Side-chain substitutions in a minibinder against a bacterial DUF1492 domain-containing protein

Target, a bacterial DUF1492 domain-containing protein: MEKEILQKYSDAVARIKSLRGTIGKLDGRIAKLEHTDYGFVGDTVTKGKRGRKPLGTAKVTGFPVPEYEETKYQLKLRKEILHRQEEGLLHLTNEVEEYIASVSDIEMQNILTLYYIEDMTWVQVAHRMNELYEKKAYTESSCRQKHDRFIEKT

Starting design, a 68-residue minibinder: QSLAQIELNFERAVKRALRNYQIALYETELSDELGDGEKLEAYRQAGRDRDEALAQIGRDYQEALAAR

In silico complex, binder last:
Amino acid sequence: MEKEILQKYSDAVARIKSLRGTIGKLDGRIAKLEHTDYGFVGDTVTKGKRGRKPLGTAKVTGFPVPEYEETKYQLKLRKEILHRQEEGLLHLTNEVEEYIASVSDIEMQNILTLYYIEDMTWVQVAHRMNELYEKKAYTESSCRQKHDRFIEKT
Amino acid sequence: QSLAQIELNFERAVKRALRNYQIALYETELSDELGDGEKLEAYRQAGRDRDEALAQIGRDYQEALAAR
């Protein structure tokens, strides 16, 4: 159960990162559609009255409405999914913090917090642990080994 | 308790308070049980709860510094 909560958390973070990437691609596709000139040549001057025709403004035409609307629909669906997954991650993060608080060894609490909650690399964890514990010589390897032993034991 | 540990504890506490605020916002937004007026009051209460938590976190931080 306890190891499962940490793995569940890591999986949820990865899933959200992937979904944000997909949303970013859809946003980019929409931006391209909105900024591409599909239309006739024209200008923006006010109407002339010669022959009842304005001296004309041409608007963008030929805009691919079905593709644009489909892309906006797909974006909306994925944002709704992301929204619910982000809420779920908030709850799961609280559960992980409660699990970490239950660990009696404060050193291990700090390692788990830095690695899972702060999403640090093991190099970064070691640097922060050296700030927390003056005169200790943490390394990437020692922090990872302490973590791995802890996980195996529980 | 070292200064570095006090700073980490403070950062964690602030993150949790903001996270709890966001949870309250999501739950209010998604509720099928609350009418519009009830949602407005729930949003206001979430803000008050956040501000109270942050104020307590600030007091705890200063107490930890003073205890050094």
């Amino acid at each position: 159960m306890e190891k499962e909560i940490l793995q569940k958390y890591s999986d949820a973070v990865a899933r959200i990162k992937s979904l944000r990437g997909t949303i970013g691609k859809l946003d980019g596709r929409i931006a391209k559609l909105e900024h591409t000139d599909y239309g006739f040549v024209g200008d923006t001057v006010t109407k002339g009255k010669r022959g009842r025709k304005p001296l004309g403004t041409a608007k963008v035409t030929g805009f691919p409405v079905p593709e644009y609307e489909e892309t906006k629909y797909q974006l909306k669906l994925r944002k709704e999914i992301l929204h619910r997954q982000e809420e779920g991650l908030l709850h799961l993060t609280n559960e992980v913090e409660e699990y970490i608080a239950s660990v009696s060894d404060i050193e291990m609490q700090n390692i788990l917090t830095l690695y899972y909650i702060e999403d640090m690399t093991w190099v970064q964890v070691a640097h922060r642990m050296n700030e927390l514990y003056e005169k200790k010589a943490y390394t990437e390897s020692s922090c990872r080994q302490k973590h791995d032993r802890f996980i195996e034991k529980t | 308790q070292s200064l570095a540990q006090i700073e980490l504890n403070f950062e964690r506490a602030v993150k949790r308070a903001l996270r709890n605020y966001q949870i309250a916002l999501y739950e209010t937004e998604l509720s099928d049980e609350l009418g519009d007026g009830e949602k407005l009051e729930a949003y206001r209460q979430a803000g008050r709860d956040r501000d109270e938590a942050l104020a307590q976190i600030g007091r705890d931080y200063q107490e930890a510094l003073a205890a050094r």

The site was largely helical and ran from target H83 to Y133. The binder met it with its first helix. At one end, binder A4, Q5 and L8 rested against target L132, and Q5 hydrogen-bonded to target N110. In the middle, binder E11 paired with target R128, while binder K15, R16 and R19 formed salt bridges to target glutamates. Farther along, binder I23 and Y26 covered target L90 and its neighbours. All structures and binding outcomes described here were computed, and none has been tested by experiment.

Each round altered the parent sequence, meaning the best design up to that point, and was compared with it. Substituted positions always belong to the binder.

1. Q to E at position 22 and L to F at position 30 were together predicted to boost binding. Residue 22 only grazed target L90 in either form. L30 had scarcely reached target E87, whereas F30 lay against target H83, R84 and E87. A broad aromatic ring can cover a histidine and the aliphatic stems of charged residues, which may explain the gain, although neither substitution was tested alone. Both entered the parent sequence.

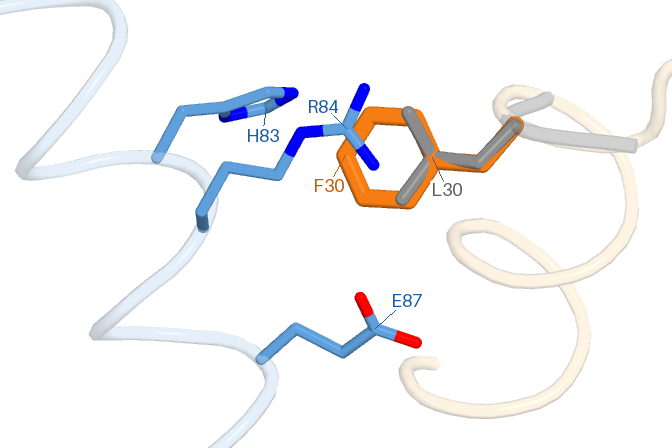
L to F at position 30 beside target H83, R84 and E87, with the old side chain in gray, the new one in orange and target residues in blue. These views use one predicted model apiece and draw its polar contacts as dashes; the text counts only contacts that most of the models share.

2. With A to L at position 4, K to S at position 15 and F to L at position 30, the design underperformed by a wide margin in silico. L4 merely brushed target L132, against which alanine had fitted closely. S15, short and neutral, lost the lysine's salt bridge to target E118, and L30 gave up most of the ring's contacts. Binder E11 also parted from target R128. The losses were too scattered to assign to one substitution, and the parent sequence was kept.

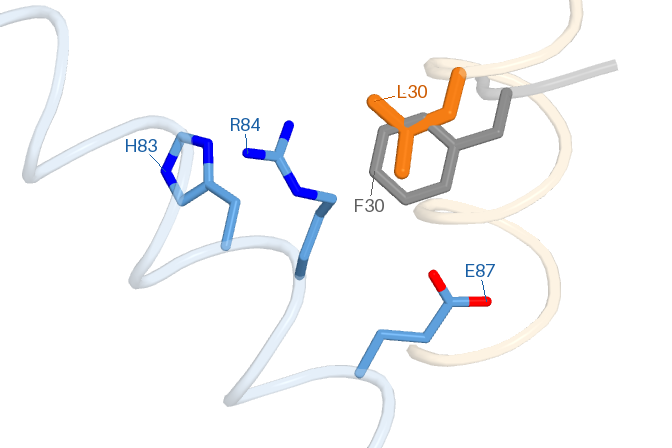
F to L at position 30, with target H83, R84 and E87.

3. R to F at position 19 was predicted to diminish binding sharply. The arginine had leaned on target L90 and T93, hydrogen-bonded to N94 and formed a salt bridge with E97. Phenylalanine offers a nonpolar surface but can make neither polar interaction, a likely reason why the variant could not be placed reliably on the target. R19 was retained.

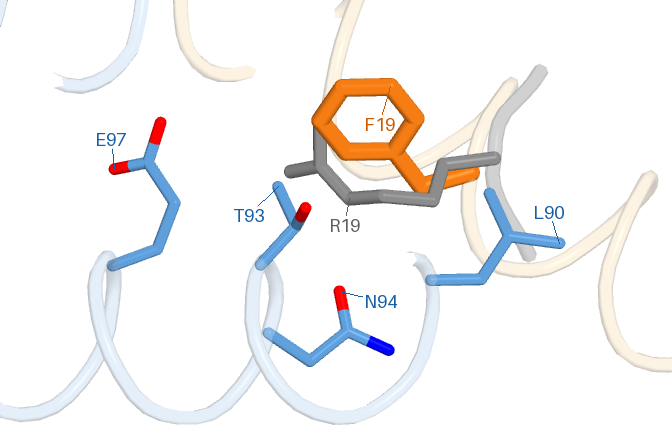
R to F at position 19, with target L90, T93, N94 and E97.

4. A much weaker binder was expected from L to H at position 8, E to S at position 11 and I to V at position 23. In the parent sequence, L8 had touched target L114 and L132, E11 had paired with target R128, and I23 had covered target L90 and H91. The variant had no dependable binding orientation and was discarded. Added polarity beside leucines, a lost charge or a shorter side chain could each have contributed.

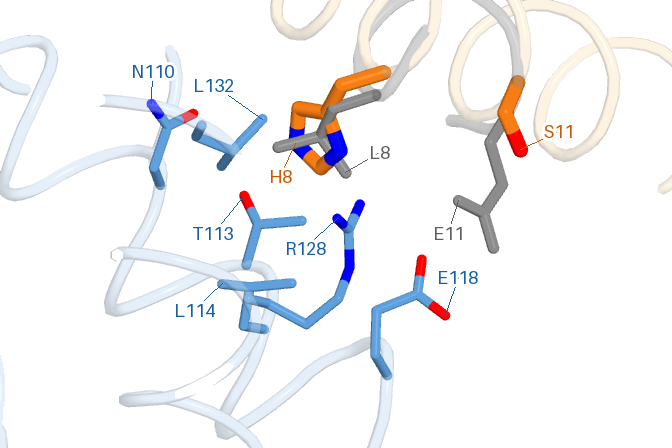
L to H at position 8 and E to S at position 11, with target N110, T113, L114, E118, R128 and L132.

5. Q to D at position 1, combined with Q to M at position 5, underperformed in silico. Position 1 made no lasting contact before or after. M5 still met target L132 but lacked the amide that had hydrogen-bonded to target N110, making it the more plausible cause. Neither substitution was kept.

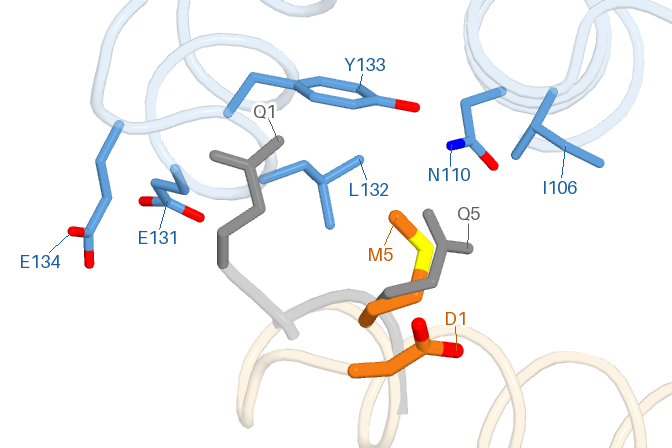
Q to M at position 5 and Q to D at position 1, with target I106, N110, E131, L132, Y133 and E134.

6. Q to H at position 5, R to M at position 19 and E to G at position 27 were predicted to diminish binding greatly. No trustworthy complex emerged, and the parent sequence stood. The variant replaced the glutamine bonded to target N110 and the arginine bonded to target N94 and E97. Glycine removed a negative charge near target E87, but it also tends to destabilize helices.

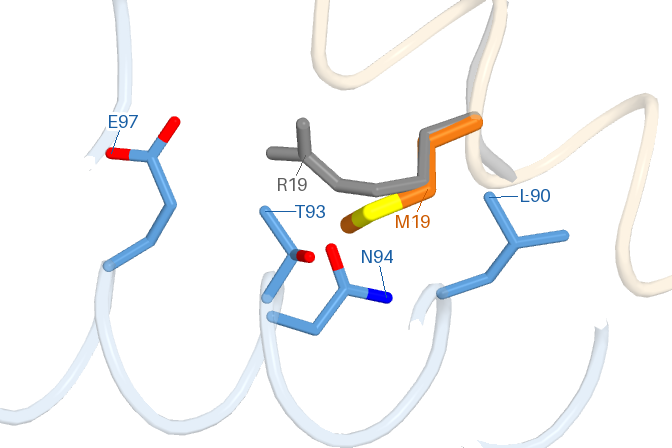
R to M at position 19, with the variant laid onto the earlier design's pose beside target L90, T93, N94 and E97.

7. The variant carrying E to D at position 11, R to E at position 16 and F to E at position 30 was expected to be a far weaker binder. Its placement was uncertain, so any explanation rests on the old contacts. Aspartate may have been too short to reach target R128, while the new glutamates brought negative charge toward target E97 and E87, one at the cost of the aromatic ring. It was set aside.

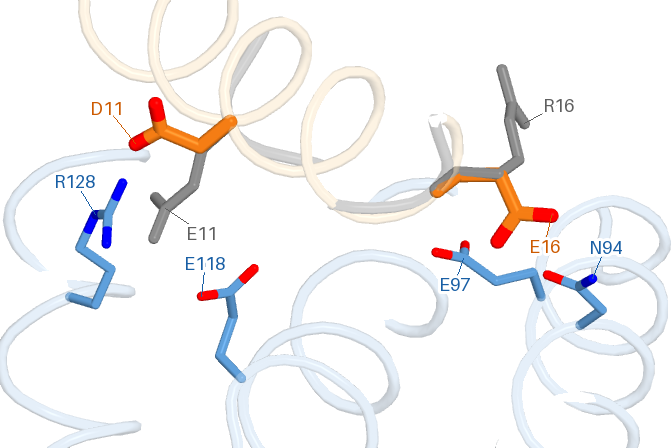
E to D at position 11 and R to E at position 16, with the variant laid onto the earlier design's pose beside target N94, E97, E118 and R128.

8. Q to E at position 5, R to K at position 12 and E to D at position 22 together underperformed in silico. E5 lost the hydrogen bond to target N110 and drew back from L132. K12 stayed against target T113 but lost the arginine's salt bridge to E97, which binder R16 took up. Residue 22 remained peripheral. Chemically similar residues were thus not interchangeable as a set, and none was adopted.

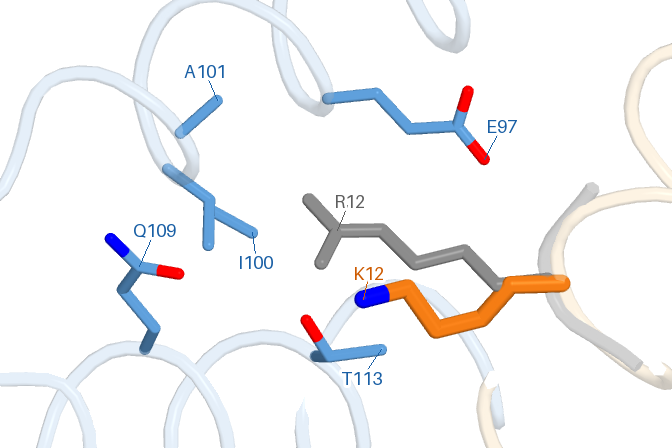
R to K at position 12, with target E97, I100, A101, Q109 and T113.

9. On its own, Q to L at position 5 was predicted to diminish binding. Leucine preserved the contact with target L132 but could not hydrogen-bond to N110. Methionine, histidine and glutamate had also appeared here in unfavorable variants, suggesting that the glutamine amide mattered more than added hydrophobicity. Q5 stayed.

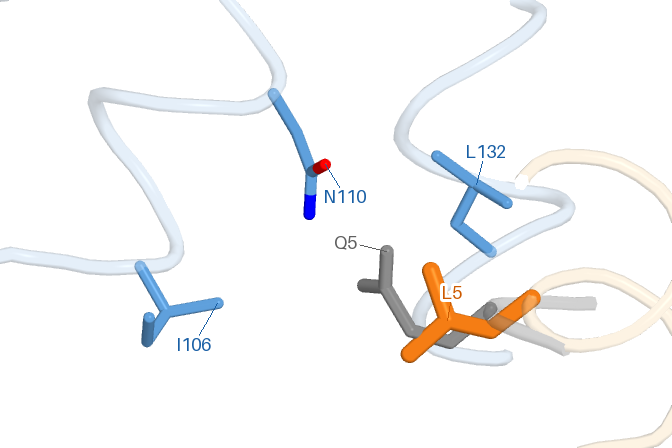
Q to L at position 5, with target I106, N110 and L132.

10. E to M at position 11, R to Y at position 19 and F to L at position 30 gave a design that badly underperformed in silico. It could not be positioned with confidence and was dropped. The side chains that had paired with target R128 and E97 were gone, as was the ring beside target H83. Tyrosine can hydrogen-bond, but like phenylalanine and methionine at position 19, it lacks arginine's positive charge.

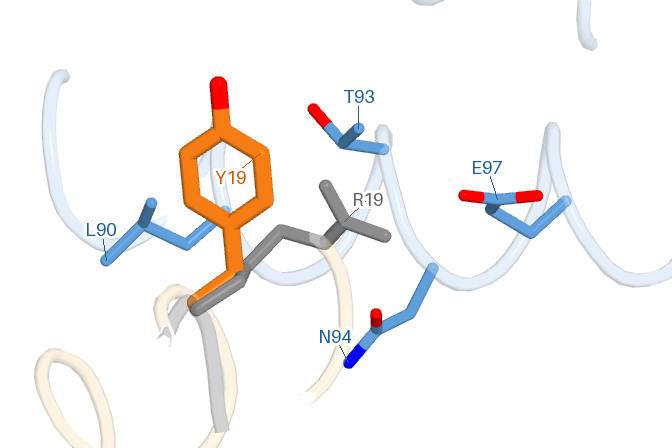
R to Y at position 19, with the variant laid onto the earlier design's pose beside target L90, T93, N94 and E97.

11. R to M at position 12 was expected to give a stronger binder. The arginine had touched target T113 and paired with E97. Methionine kept T113 and extended to target I117 and E118, while binder R16 formed a salt bridge with E97. A flexible, uncharged side chain apparently suited this partly nonpolar patch, with a neighbour supplying the charge. The variant became the parent sequence.

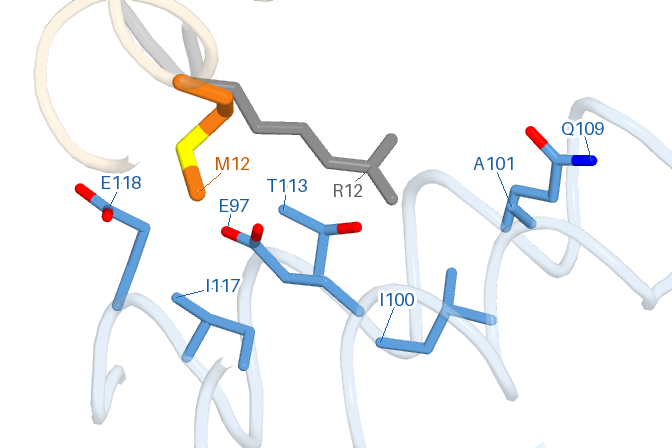
R to M at position 12, with target E97, I100, A101, Q109, T113, I117 and E118.

12. E to A at position 22 and I to V at position 23 were predicted to diminish binding substantially. A22 still skimmed target L90, and V23 still met target L90 and H91. Binder R16 lost a salt bridge to target E98, but the contacts did not account well for so large a drop. E22 and I23 remained.

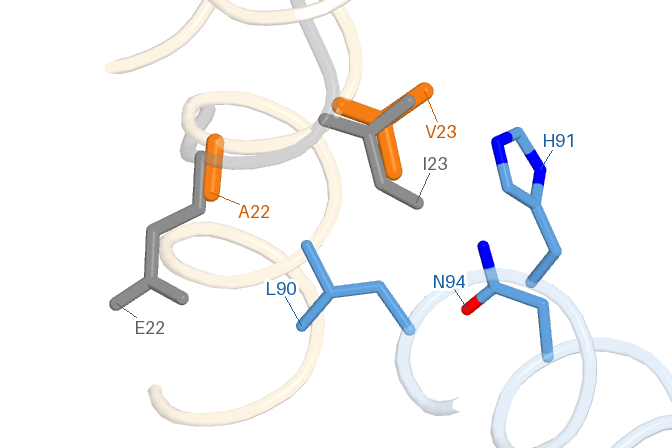
I to V at position 23 and E to A at position 22, with target L90, H91 and N94.

13. The pairing of E to W at position 11 with E to S at position 27 underperformed severely in silico. Tryptophan surrendered the salt bridge to target R128 and found no stable partner, and residue 27 stayed marginal. Binder R16 also lost target E97. New interactions, from binder E22 to target R20 and from binder Y26 to target E86, apparently did not compensate, and the parent sequence was unchanged.

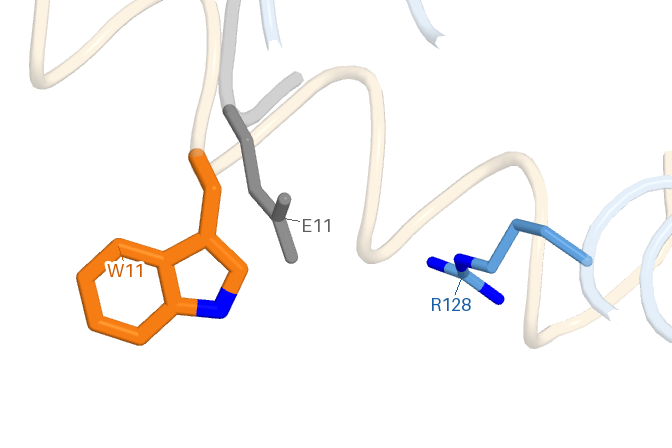
E to W at position 11, with target R128.

14. L to F at position 8, I to V at position 57 and R to Q at position 68 produced a design that outperformed the parent sequence in silico. Leucine had reached target L114 and L132, and phenylalanine added N110, T113 and R128. Position 57, in the second helix, and position 68, at the chain's end, had no persistent target contact. Better filling by the ring was therefore the likeliest explanation, though it was not tested separately. All three were carried forward.

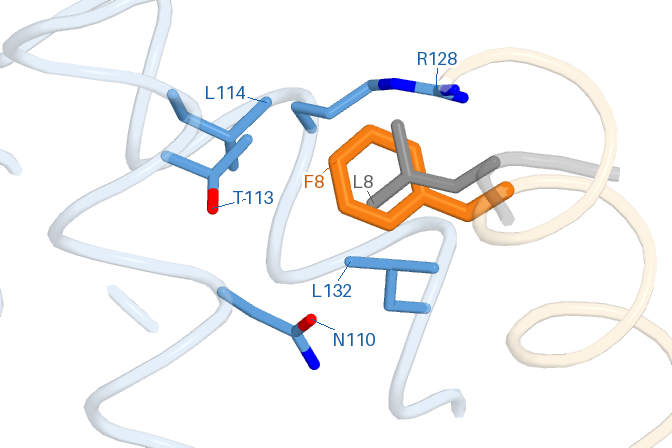
L to F at position 8, with target N110, T113, L114, R128 and L132.

15. M to W at position 12 was expected to yield a much weaker binder. Tryptophan kept target T113 and E118 and regained I117, which methionine had lost in round 14, so the contacts alone did not explain the result. The bulky, rigid ring may have fitted poorly beside binder F8. M12 was kept.

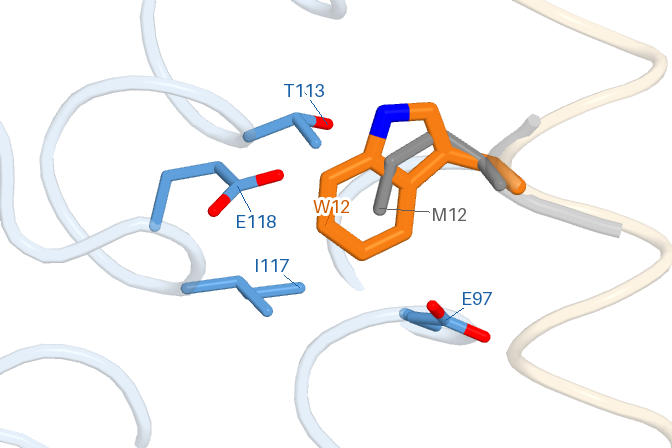
M to W at position 12, with target E97, T113, I117 and E118.

16. Together, E to I at position 27 and F to M at position 30 were predicted to diminish binding markedly. The binder shifted on the target. I27, free of the glutamate's repulsion, lay against target H83, E86 and E87, while M30 left the ring's patch for target K79. Binder F8 lost target T113 and R128, suggesting that the shift had costs far along the helix. The variant was not retained.

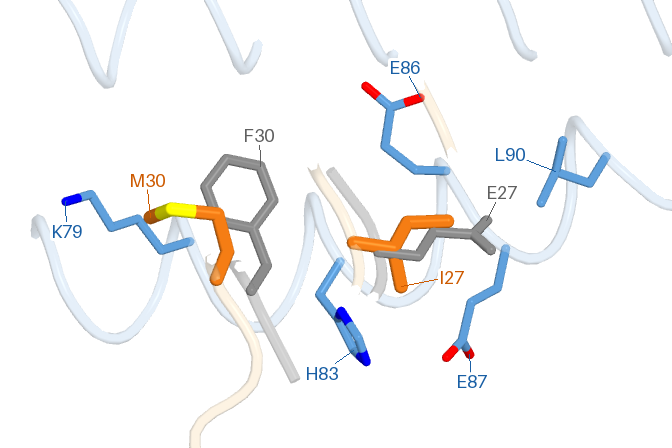
E to I at position 27 and F to M at position 30, with the old binder laid onto the new pose beside target K79, H83, E86, E87 and L90.

17. M to R at position 12, I to K at position 23 and F to L at position 30 heavily underperformed in silico. R12 touched target T113 but no longer E118. K23 retained target L90 and H91 while bringing a charge beside the leucine, and L30 lost steady contact altogether. Binder F8 also slipped away from target R128. Any of these could have contributed, and the parent sequence was kept.

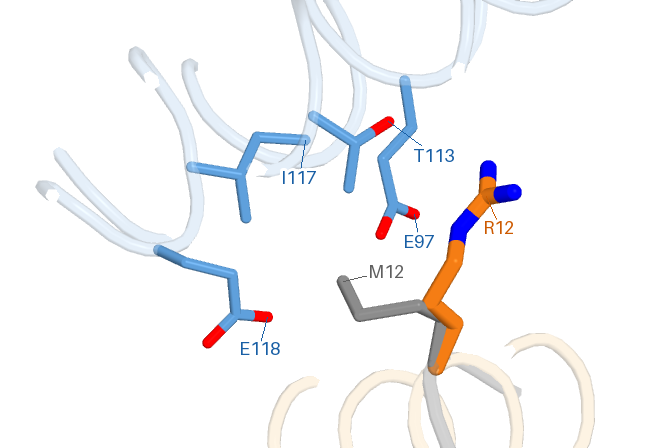
M to R at position 12, with target E97, T113, I117 and E118.

The best design came from round 14 and carried F8, M12, E22, F30, V57 and Q68. Its interface was modelled with confidence, and it was expected to be a far stronger binder than the starting design.

Final design: QSLAQIEFNFEMAVKRALRNYEIALYETEFSDELGDGEKLEAYRQAGRDRDEALAQVGRDYQEALAAQ

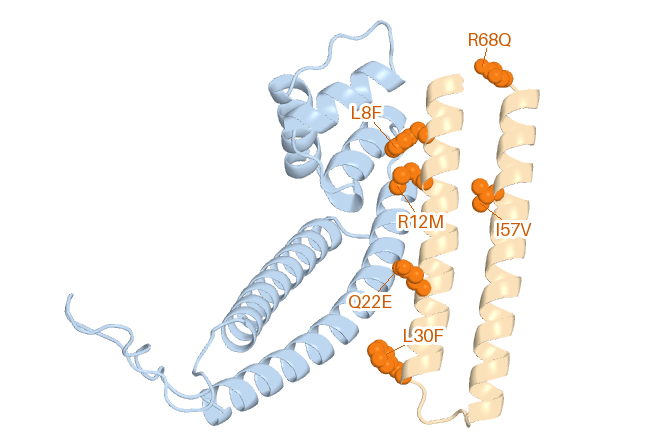
The whole final complex, with the target in pale blue, the binder in pale orange and side chains that differ from the start as orange spheres.

Overall, the predictions favored one long binder helix with a polar centre flanked by aromatic and nonpolar side chains. Single substitutions gave the clearest evidence, supporting arginine at position 19 for target N94 and E97, glutamine at position 5 for target N110, and methionine at position 12 beside target T113. Combined substitutions pointed less directly to phenylalanine at position 8 near target L114 and L132, phenylalanine at position 30 against target H83, R84 and E87, and isoleucine at position 23 over target L90 and H91. They were also consistent with keeping binder E11, K15 and R16 opposite target R128, E118 and E97, respectively. The predictions disfavored trading the polar groups at positions 5 and 19 for hydrophobic ones, placing tryptophan at position 12, and using variants that gave up the ring at position 30. Binder E27 remained close to the like charge of target E87, yet no variant that replaced it was predicted to improve binding.